# Reshaping an antibody Fv against a Deinococcus barstar family protein

The target, a Deinococcus barstar family protein or possibly one domain of it: MNLSALTETGPTCVHFASVQEVAAFLEHPCDLAVFHLRGAELGSEAQVFSRVARAMGFPAWFEHHRDALGDGLRDLAWHPAHGYLLIVWDAEEASARALEVLRHSWECSAPSWHVPSDHDEFGPLHPTPFHLVLVGQESRVFSDPAGEG

The starting Fv: VH: EVQLQESGPSLVKPSQTLSLTCSVTGDAKKIKFWSWIRKFPGNKLEYMGYILAEGITKYHPSLKSRISITRDTSKNQHYLQLSSVTTEDTATYYCANFGTTYWGEGTLVTVSA VL: DIVLTQSPATLSVTPGDSVSLSCRASQSVGSNLHWYQQKSHESPRLLIKYASTLESGIPSRFSGSGSGTDFTLSINSVETEDFGMYFCQQDNNFPYTFGGGTKLEIK

A model of the two together, with the target as the first chain:
């Protein structure tokens, strides 16, 4: 896994990494706003909403549903940064459904950060990295619940 | 250069809480993530746990009910608390960075009545 | 928990000898196996990271090999400063674990 890509815009795909790889990356100064989630606290869709909102400092008016999560992830006006990194530690402890909700919401949101539109009244003026990293043991394979509607 | 130094009591009575501080001096910005390791009599090493961020901790399962690792980034300090100690907790305690490339000098803690 | 078994427990050698220390994991750790030296009254010192990468400042007479479950630390032409304990450590799966150690001593 080449984690140097986390400081650049790129394809919308989830990164899988070991604790050691991510910790080494984070020990160097970077301009990314880094947000931390624990896999054990992502046991349900409701927990995805509450834990992401808490970790990323979503405003009190945030409603706990998928559309609002997507809107929040495309906005982040309350946390301006040169780039964003969302880390799920111990991702193998999360429910597959919870990870799918998070992954899908991030996948729908990240492209507008990586390739901004001149026509939007919101969003970044410049390409801005926004990445999702799932951290786990190197010997484990995470199941991707792709194909669910 | 980075220097790590453990501090705390060298003698603790059974059933008490062992509390240790790790202080980082020198180029402290090189060390963001922390771990605690202990060495028992007989040269047995145990990785006790780590902290990467507030609430992002992992503890050895045998210690999970008794251990707490916390940090104060404004002081460049990290802390170990181990509650309900017994004589089996007698060991030399080391703080280290997460990658265990930098180690403190170690502090012997004896648990006895 | 992944158990790391080091052998031999004690290795007695004369300075100038070349030696190999073994570490066997109870299940695969890939290349996430590291070697430490600890002399009396000192903290552990990282020698080899990721099975075979020499840590900066470590003499080139030290080398490591292996992957998966079988790992070897080699010391070409042992020097008097090399006597002490050697530990392997895995960080592939939590809890991270150490081997029981090999004592390298003068014959």
């Amino acid at each position: 896994m080449n984690l140097s890509a986390l400081t650049e815009t790129g394809p919308t795909c989830v990164h899988f990494a070991s604790v050691q790889e991510v910790a080494a990356f984070l020990e160097h100064p970077c301009d990314l706003a880094v947000f931390h989630l624990r896999g054990a606290e992502l046991g349900s869709e409701a927990q995805v909403f509450s834990r992401v909102a808490r970790a990323m400092g979503f405003p009190a008016w945030f409603e706990h549903h998928r559309d609002a999560l997507g809107d929040g992830l495309r906005d982040l006006a309350w946390h301006p940064a040169h780039g964003y990194l969302l880390i799920v530690w111990d991702a193998e402890e999360a429910s597959a459904r919870a990870l799918e909700v998070l992954r899908h919401s991030w996948e729908c949101s990240a492209p507008s950060w990586h390739v901004p539109s001149d026509h939007d009244e919101f969003g970044p003026l410049h390409p801005t990295p926004f990445h999702l990293v799932l951290v786990g043991q190197e010997s484990r394979v995470f199941s991707d619940p792709a194909g669910e509607g | 250069e980075v220097q790590l130094q453990e501090s705390g009591p060298s003698l603790v009575k059974p059933s008490q809480t062992l509390s240790l501080t790790c202080s980082v001096t020198g180029d402290a910005k090189k060390i963001k993530f922390w771990s605690w390791i202990r060495k028992f009599p007989g040269n047995k090493l145990e990785y006790m746990g780590y902290i990467l961020a507030e609430g992002i901790t992992k503890y050895h399962p045998s210690l999970k009910s008794r251990i707490s690792i916390t940090r104060d980034t404004s002081k460049n300090q990290h802390y170990l608390q181990l509650s309900s100690v017994t004589t089996e907790d007698t060991a030399t305690y080391y703080c280290a960075n997460f990658g265990t490339t930098y180690w403190g000098e170690g502090t012997l803690v004896t648990v006895s009545a | 928990d992944i158990v790391l078994t080091q052998s031999p427990a004690t290795l007695s050698v004369t300075p100038g000898d070349s030696v190999s220390l073994s570490c066997r994991a109870s299940q695969s750790v890939g290349s996430n196996l590291h070697w430490y030296q600890q002399k009396s009254h000192e903290s552990p010192r990282l020698l080899i990271k990721y099975a075979s990468t020499l840590e900066s400042g470590i003499p080139s007479r030290f080398s490591g090999s292996g992957s998966g479950t079988d790992f070897t630390l080699s010391i070409n032409s042992v020097e008097t400063e090399d006597f002490g304990m050697y530990f392997c450590q895995q960080d592939n799966n939590f809890p991270y674990t150490f081997g029981g150690g090999t004592k390298l001593e003068i014959k």

The site comprised target helix residues Val19, Gln20, Ala23, Leu26, Glu27 and Glu93, strand residues His36, Leu37, Arg38 and Trp89, and loop residues Asp90, Gln137 and Glu138. Binder residues are marked HC (heavy chain) or LC (light chain) and numbered sequentially along each chain; unmarked residues are the target's.

All structures and binding outcomes here came from computer prediction, not measurement.

## CDR-L3 and the Glu138 loop

Step 1: LC N93R, compared with the starting design, produced much tighter predicted binding. The start had no reliable placement on the target, whereas LC Arg93 formed a salt bridge with Glu138. Its length and positive charge probably supplied an anchor that neutral asparagine could not. This became the running best.

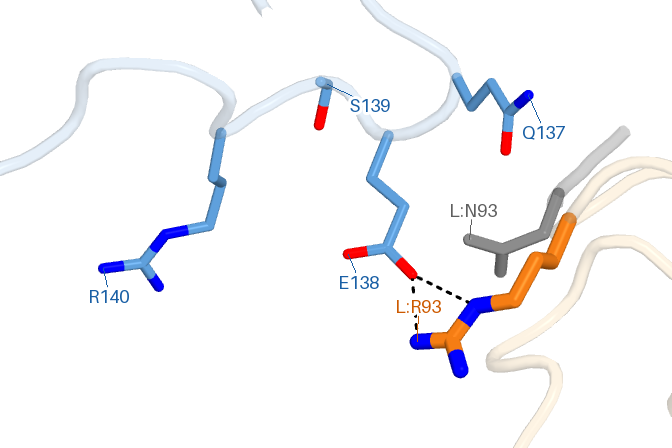
LC N93R near target Gln137 and Glu138, with the old side chain gray, the new one orange and target residues blue. Each close-up shows one of several predicted models, with close polar atoms joined by dashes; the description keeps to bonds found in a majority of the models.

Step 2: In comparison to the running best, the binder carrying LC N92Q + F94H showed essentially no change in predicted affinity. LC Gln92 grazed Gln137 and Glu138 just as asparagine had. LC His94 sat more snugly against Gln137 than phenylalanine, without evident benefit, and neither swap was kept.

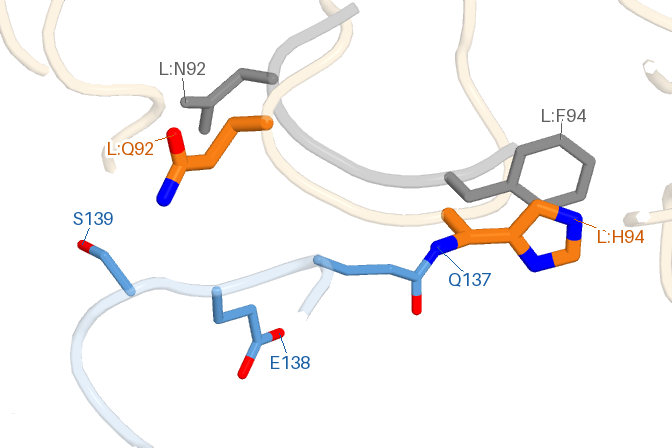
LC N92Q + F94H beside target Gln137 and Glu138.

## Contacts along the helix and strands

Step 3: In the HC L52G + I56L and LC D91N + N92Y variant, predicted recognition was far poorer than in the running best. No dependable pose remained. HC Leu52 and HC Ile56 had rested against Trp89, the latter also against Arg38, while LC Asp91 held Gln20 through a backbone hydrogen bond. Glycine removed a hydrophobic side chain, but any of the swaps could have contributed.

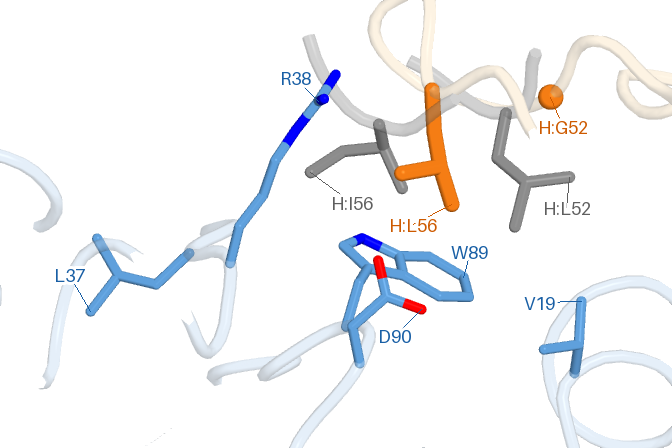
HC L52G + I56L near target Arg38 and Trp89.

Step 4: So here was the deal with HC F33L: it was predicted to bind much worse. HC Phe33 had spanned Ala23, Leu26 and Glu27, and with leucine the pose became uncertain. The smaller side chain presumably covered too little of the helix in this setting.

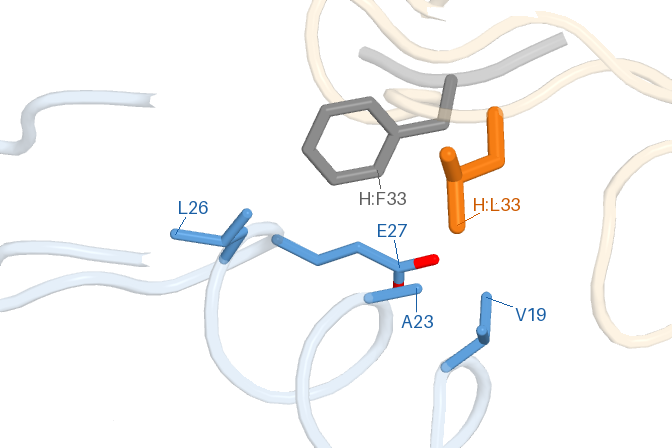
HC F33L beside target Ala23, Leu26 and Glu27.

Step 5: HC K30R + F98R and LC Y50R + F94P produced far looser predicted binding than the running best, with no convincing placement. HC Phe98 had lain across Val19, Gln20 and Ala23; the other replaced residues only brushed the target. Putting a charge on that largely nonpolar patch was a plausible culprit, though it was not tested alone.

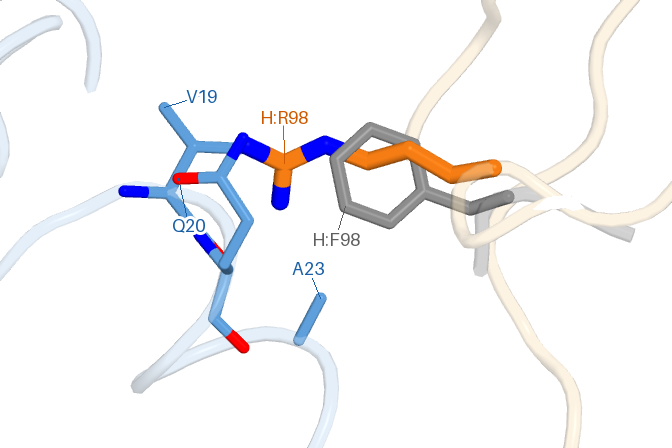
HC F98R laid onto the earlier design's pose, near target Val19, Gln20 and Ala23.

Step 6: The binder carrying LC R93K + Y96I showed a large loss of predicted affinity, and its pose was unresolved. Lysine kept the charge but lacked the forked guanidinium that had met Glu138. Isoleucine could not reproduce the hydrogen bond from LC Tyr96 to Gln20. Either change might have mattered.

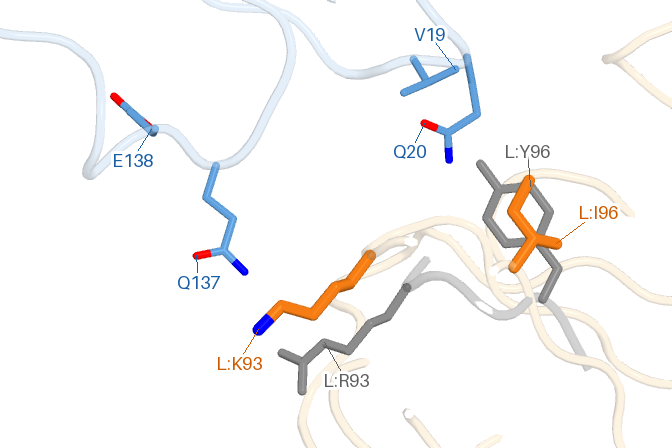
LC R93K + Y96I near target Glu138 and Gln20.

Step 7: In the HC F33Y + G55S and LC D91N + R93I variant, predicted recognition was far poorer, with no trustworthy pose. Isoleucine ruled out the Glu138 salt bridge. The other swaps altered the ring on the helix and the residues whose backbones had bonded to Arg38 (HC Gly55) and Gln20 (LC Asp91), so the blame could not be divided.

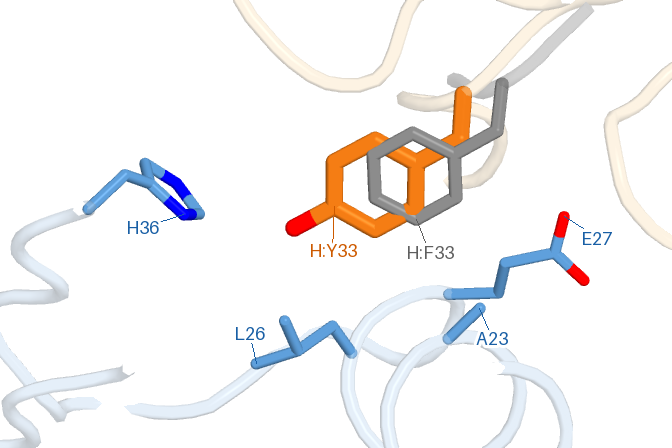
HC F33Y beside target Ala23, Leu26 and Glu27.

Step 8: With HC L52A, the predicted verdict was much worse binding. HC Leu52 had leaned on Trp89, and trimming it to a methyl group left the complex poorly defined. With these neighbors, the extra hydrophobic bulk seemed necessary.

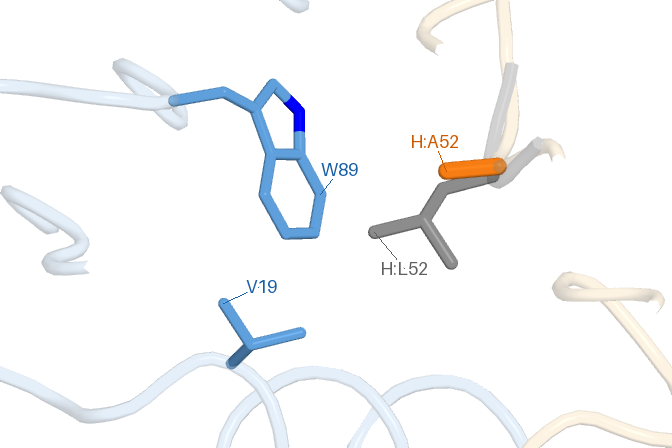
HC L52A near target Val19 and Trp89.

## CDR-H1 and its surroundings

Step 9: HC K30S + LC E55Q produced tighter predicted binding than the running best. HC Ser30 skimmed Glu27 as lysine had, and LC position 55 made no lasting contact either way. The backbone of HC Lys32 gained a hydrogen bond to Glu27, hinting at an indirect loop adjustment. Both swaps joined the running best.

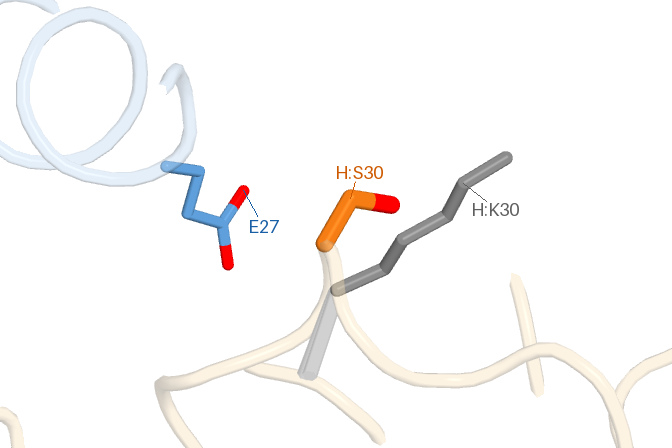
HC K30S beside target Glu27.

Step 10: The binder carrying HC F33L + T101E showed a large loss of predicted affinity. HC Leu33 retained Ala23 but let go of Leu26 and Glu27, and HC Lys32 lost its hydrogen bonds to Glu27 and the Leu26 backbone. Contact with His36 passed from HC Ala53 to HC Glu54. HC position 101 had no steady contact before or after.

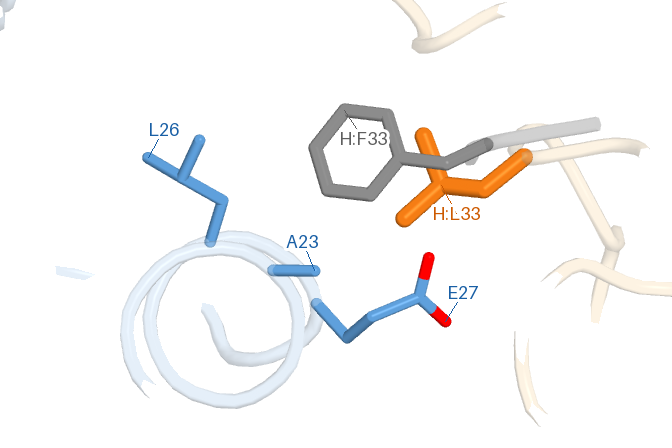
HC F33L near target Ala23, Leu26 and Glu27.

Step 11: In the HC S30R + K32F + Y50W and LC F94Q variant, predicted recognition was far poorer, and no clear pose emerged. HC Lys32 had gripped Leu26 and Glu27, while the other replaced residues were peripheral. Phenylalanine lacked lysine's hydrogen-bonding amine, which may have cost the bond to the Leu26 backbone.

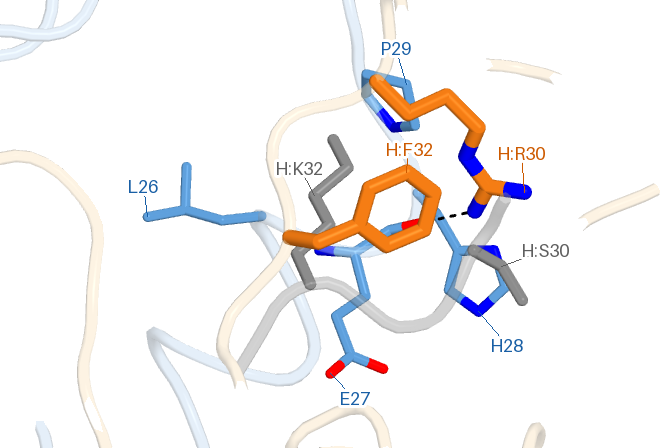
HC S30R + K32F near target Leu26, Glu27 and Pro29.

Step 12: As for HC S30N + G55D and LC D91S + F94N, the prediction was worse binding. HC Asn30 settled against Glu27 and Pro29, and LC Asn94 still only brushed Gln137. However, HC Asp55 lost glycine's backbone bond to Arg38, and LC Ser91 touched Gln20 without aspartate's hydrogen bonds. Those losses probably outweighed the new packing.

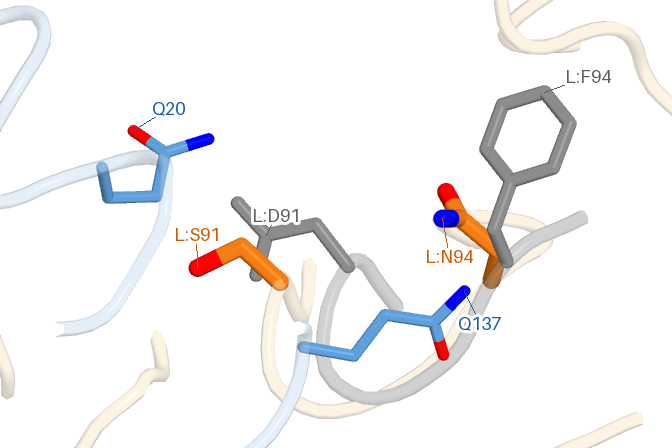
LC D91S + F94N near target Gln20 and Gln137.

Step 13: HC K32R + F33Y + Y50F + F98Y produced far looser predicted binding, with no reliable placement. Each swap looked conservative, but HC positions 32, 33 and 98 all met the helix. Added hydroxyls or a bulkier charged tip may have crowded it.

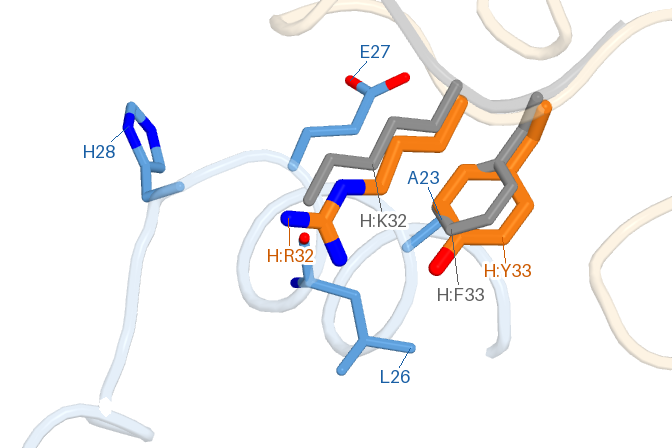
HC K32R + F33Y laid onto the earlier design's pose, near target Ala23, Leu26 and Glu27.

## Where CDR-H1 meets CDR-H2

Step 14: The binder carrying HC F33L + A53P showed a loss of predicted affinity. HC Leu33 held Ala23 and Leu26 but not Glu27, and HC Pro53 added Trp89 to alanine's His36 contact. HC Asn97 gained a hydrogen bond to Glu27, which apparently did not make up for HC Lys32 releasing Leu26 and Glu27.

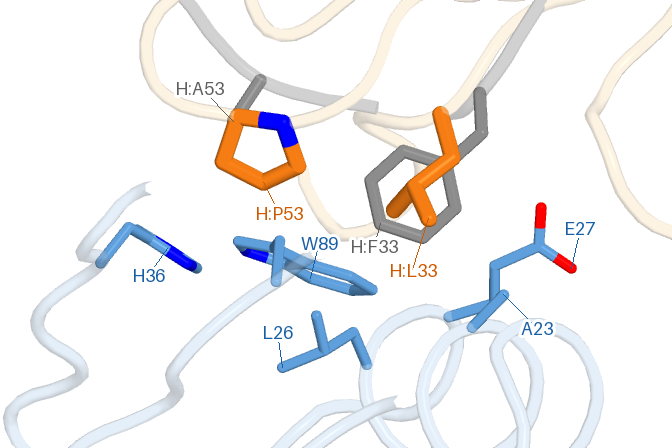
HC F33L + A53P near target Leu26, His36 and Trp89.

Step 15: In the HC F33L variant, now built on the step 9 design, predicted recognition was far poorer. Leucine reached only Ala23, HC Lys32 lost its bond to the Leu26 backbone, and HC Ala53 left His36. This resembled step 10, suggesting that HC F33L sufficed to explain that loss.

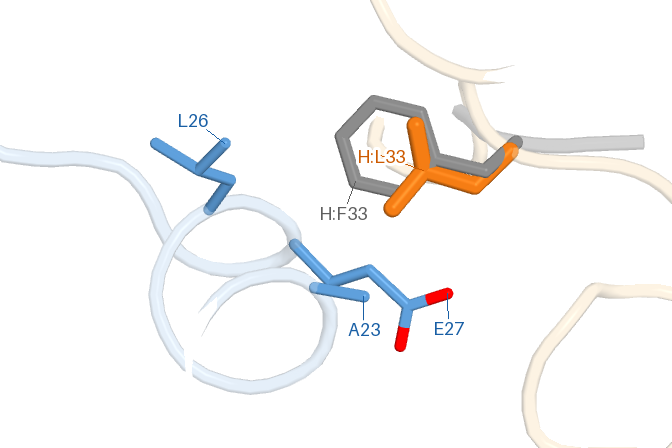
HC F33L alongside target Ala23, Leu26 and Glu27.

Step 16: Here was the deal with HC F33L + L52A + A53P + T101E: it was predicted to bind better. HC Leu33 traded Leu26 and Glu27 for Trp89 while keeping Ala23. HC Ala52 still touched Trp89, and HC Pro53 covered Leu26 as well as His36. HC Lys32 shifted its packing from Glu27 to Leu26, and HC Ser30 and HC Tyr50 closed in on Glu27 and Val19, respectively. HC Glu101 made no steady contact.

HC F33L and HC L52A had each hurt alone. Together, the smaller side chains may have let the loops sit closer, with proline covering Leu26. No single swap could be credited, and the whole set became the running best.

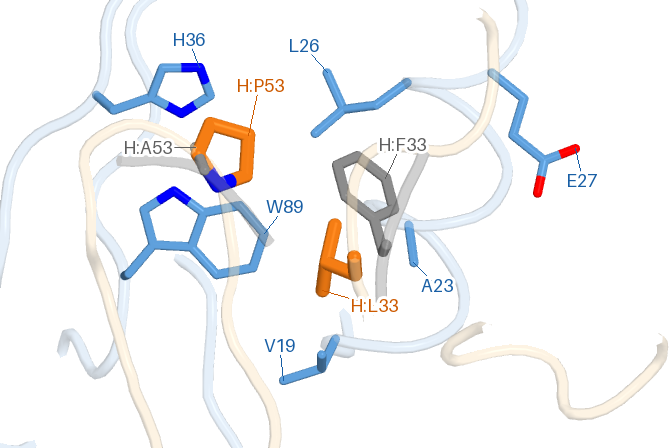
HC F33L + A53P near target Ala23, Leu26, His36 and Trp89.

Step 17: HC L33K + Y50P + K58S and LC R93T produced far looser predicted binding, leaving the pose uncertain. The swaps put a charge where leucine had met Ala23 and Trp89, and removed the ring against Val19. They also eliminated the salt bridges from HC Lys58 to Asp90 and Glu93, and from LC Arg93 to Glu138.

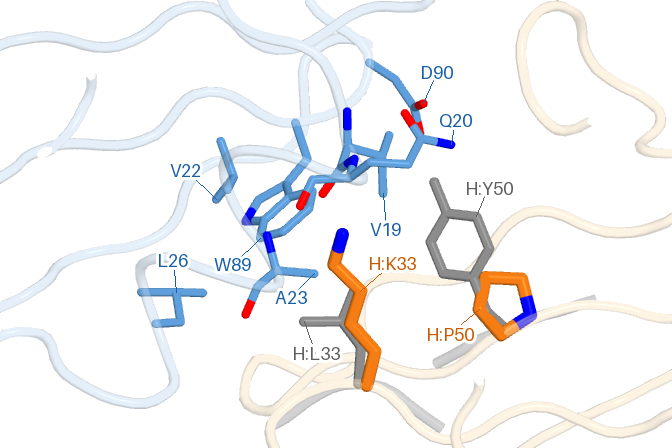
HC L33K + Y50P laid onto the earlier design's pose, near target Val19, Ala23 and Trp89.

## The assembled interface

The overall best was the step 16 design, carrying HC K30S + F33L + L52A + A53P + T101E and LC E55Q + N93R. It had a well-defined modelled interface and far better predicted binding than the start.

Its sequence: VH: EVQLQESGPSLVKPSQTLSLTCSVTGDAKSIKLWSWIRKFPGNKLEYMGYIAPEGITKYHPSLKSRISITRDTSKNQHYLQLSSVTTEDTATYYCANFGTEYWGEGTLVTVSA VL: DIVLTQSPATLSVTPGDSVSLSCRASQSVGSNLHWYQQKSHESPRLLIKYASTLQSGIPSRFSGSGSGTDFTLSINSVETEDFGMYFCQQDNRFPYTFGGGTKLEIK

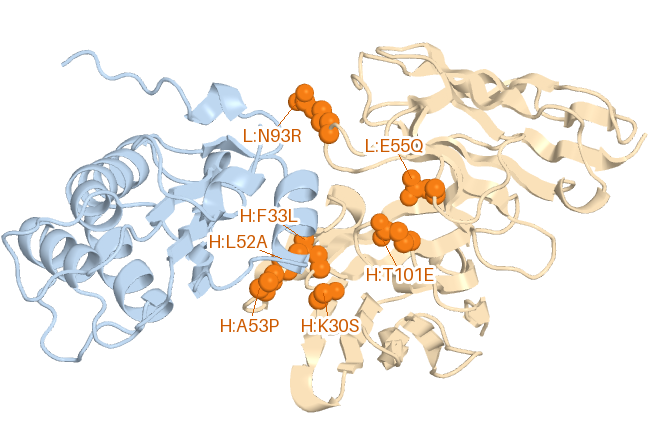
The whole final complex, with the target pale blue, the binder pale orange and side chains that differ from the start as orange spheres.

## What this target wants

The predictions favored a nonpolar center: HC Phe98 and HC Tyr50 around Val19, and HC Leu33, Ala52, Pro53 and Ile56 across Ala23, Leu26, His36 and Trp89. Smaller residues at HC positions 33 and 52 were favored only within the combined set; shrinking either alone was disfavored.

Around that center, they favored positive side chains facing the target's acids: LC Arg93 at Glu138, the clearest single gain, and HC Lys58 at Asp90 and Glu93. Hydrogen bonds completed the site, from LC Asp91 and Tyr96 to Gln20, HC Lys32 to the Leu26 backbone, and the HC Glu54 and Gly55 backbones to Arg38.

Variants that removed these polar anchors or put charge at HC positions 33 or 98 fared poorly. Those swaps came in groups, so the predictions argued for avoiding them without establishing each one's cost.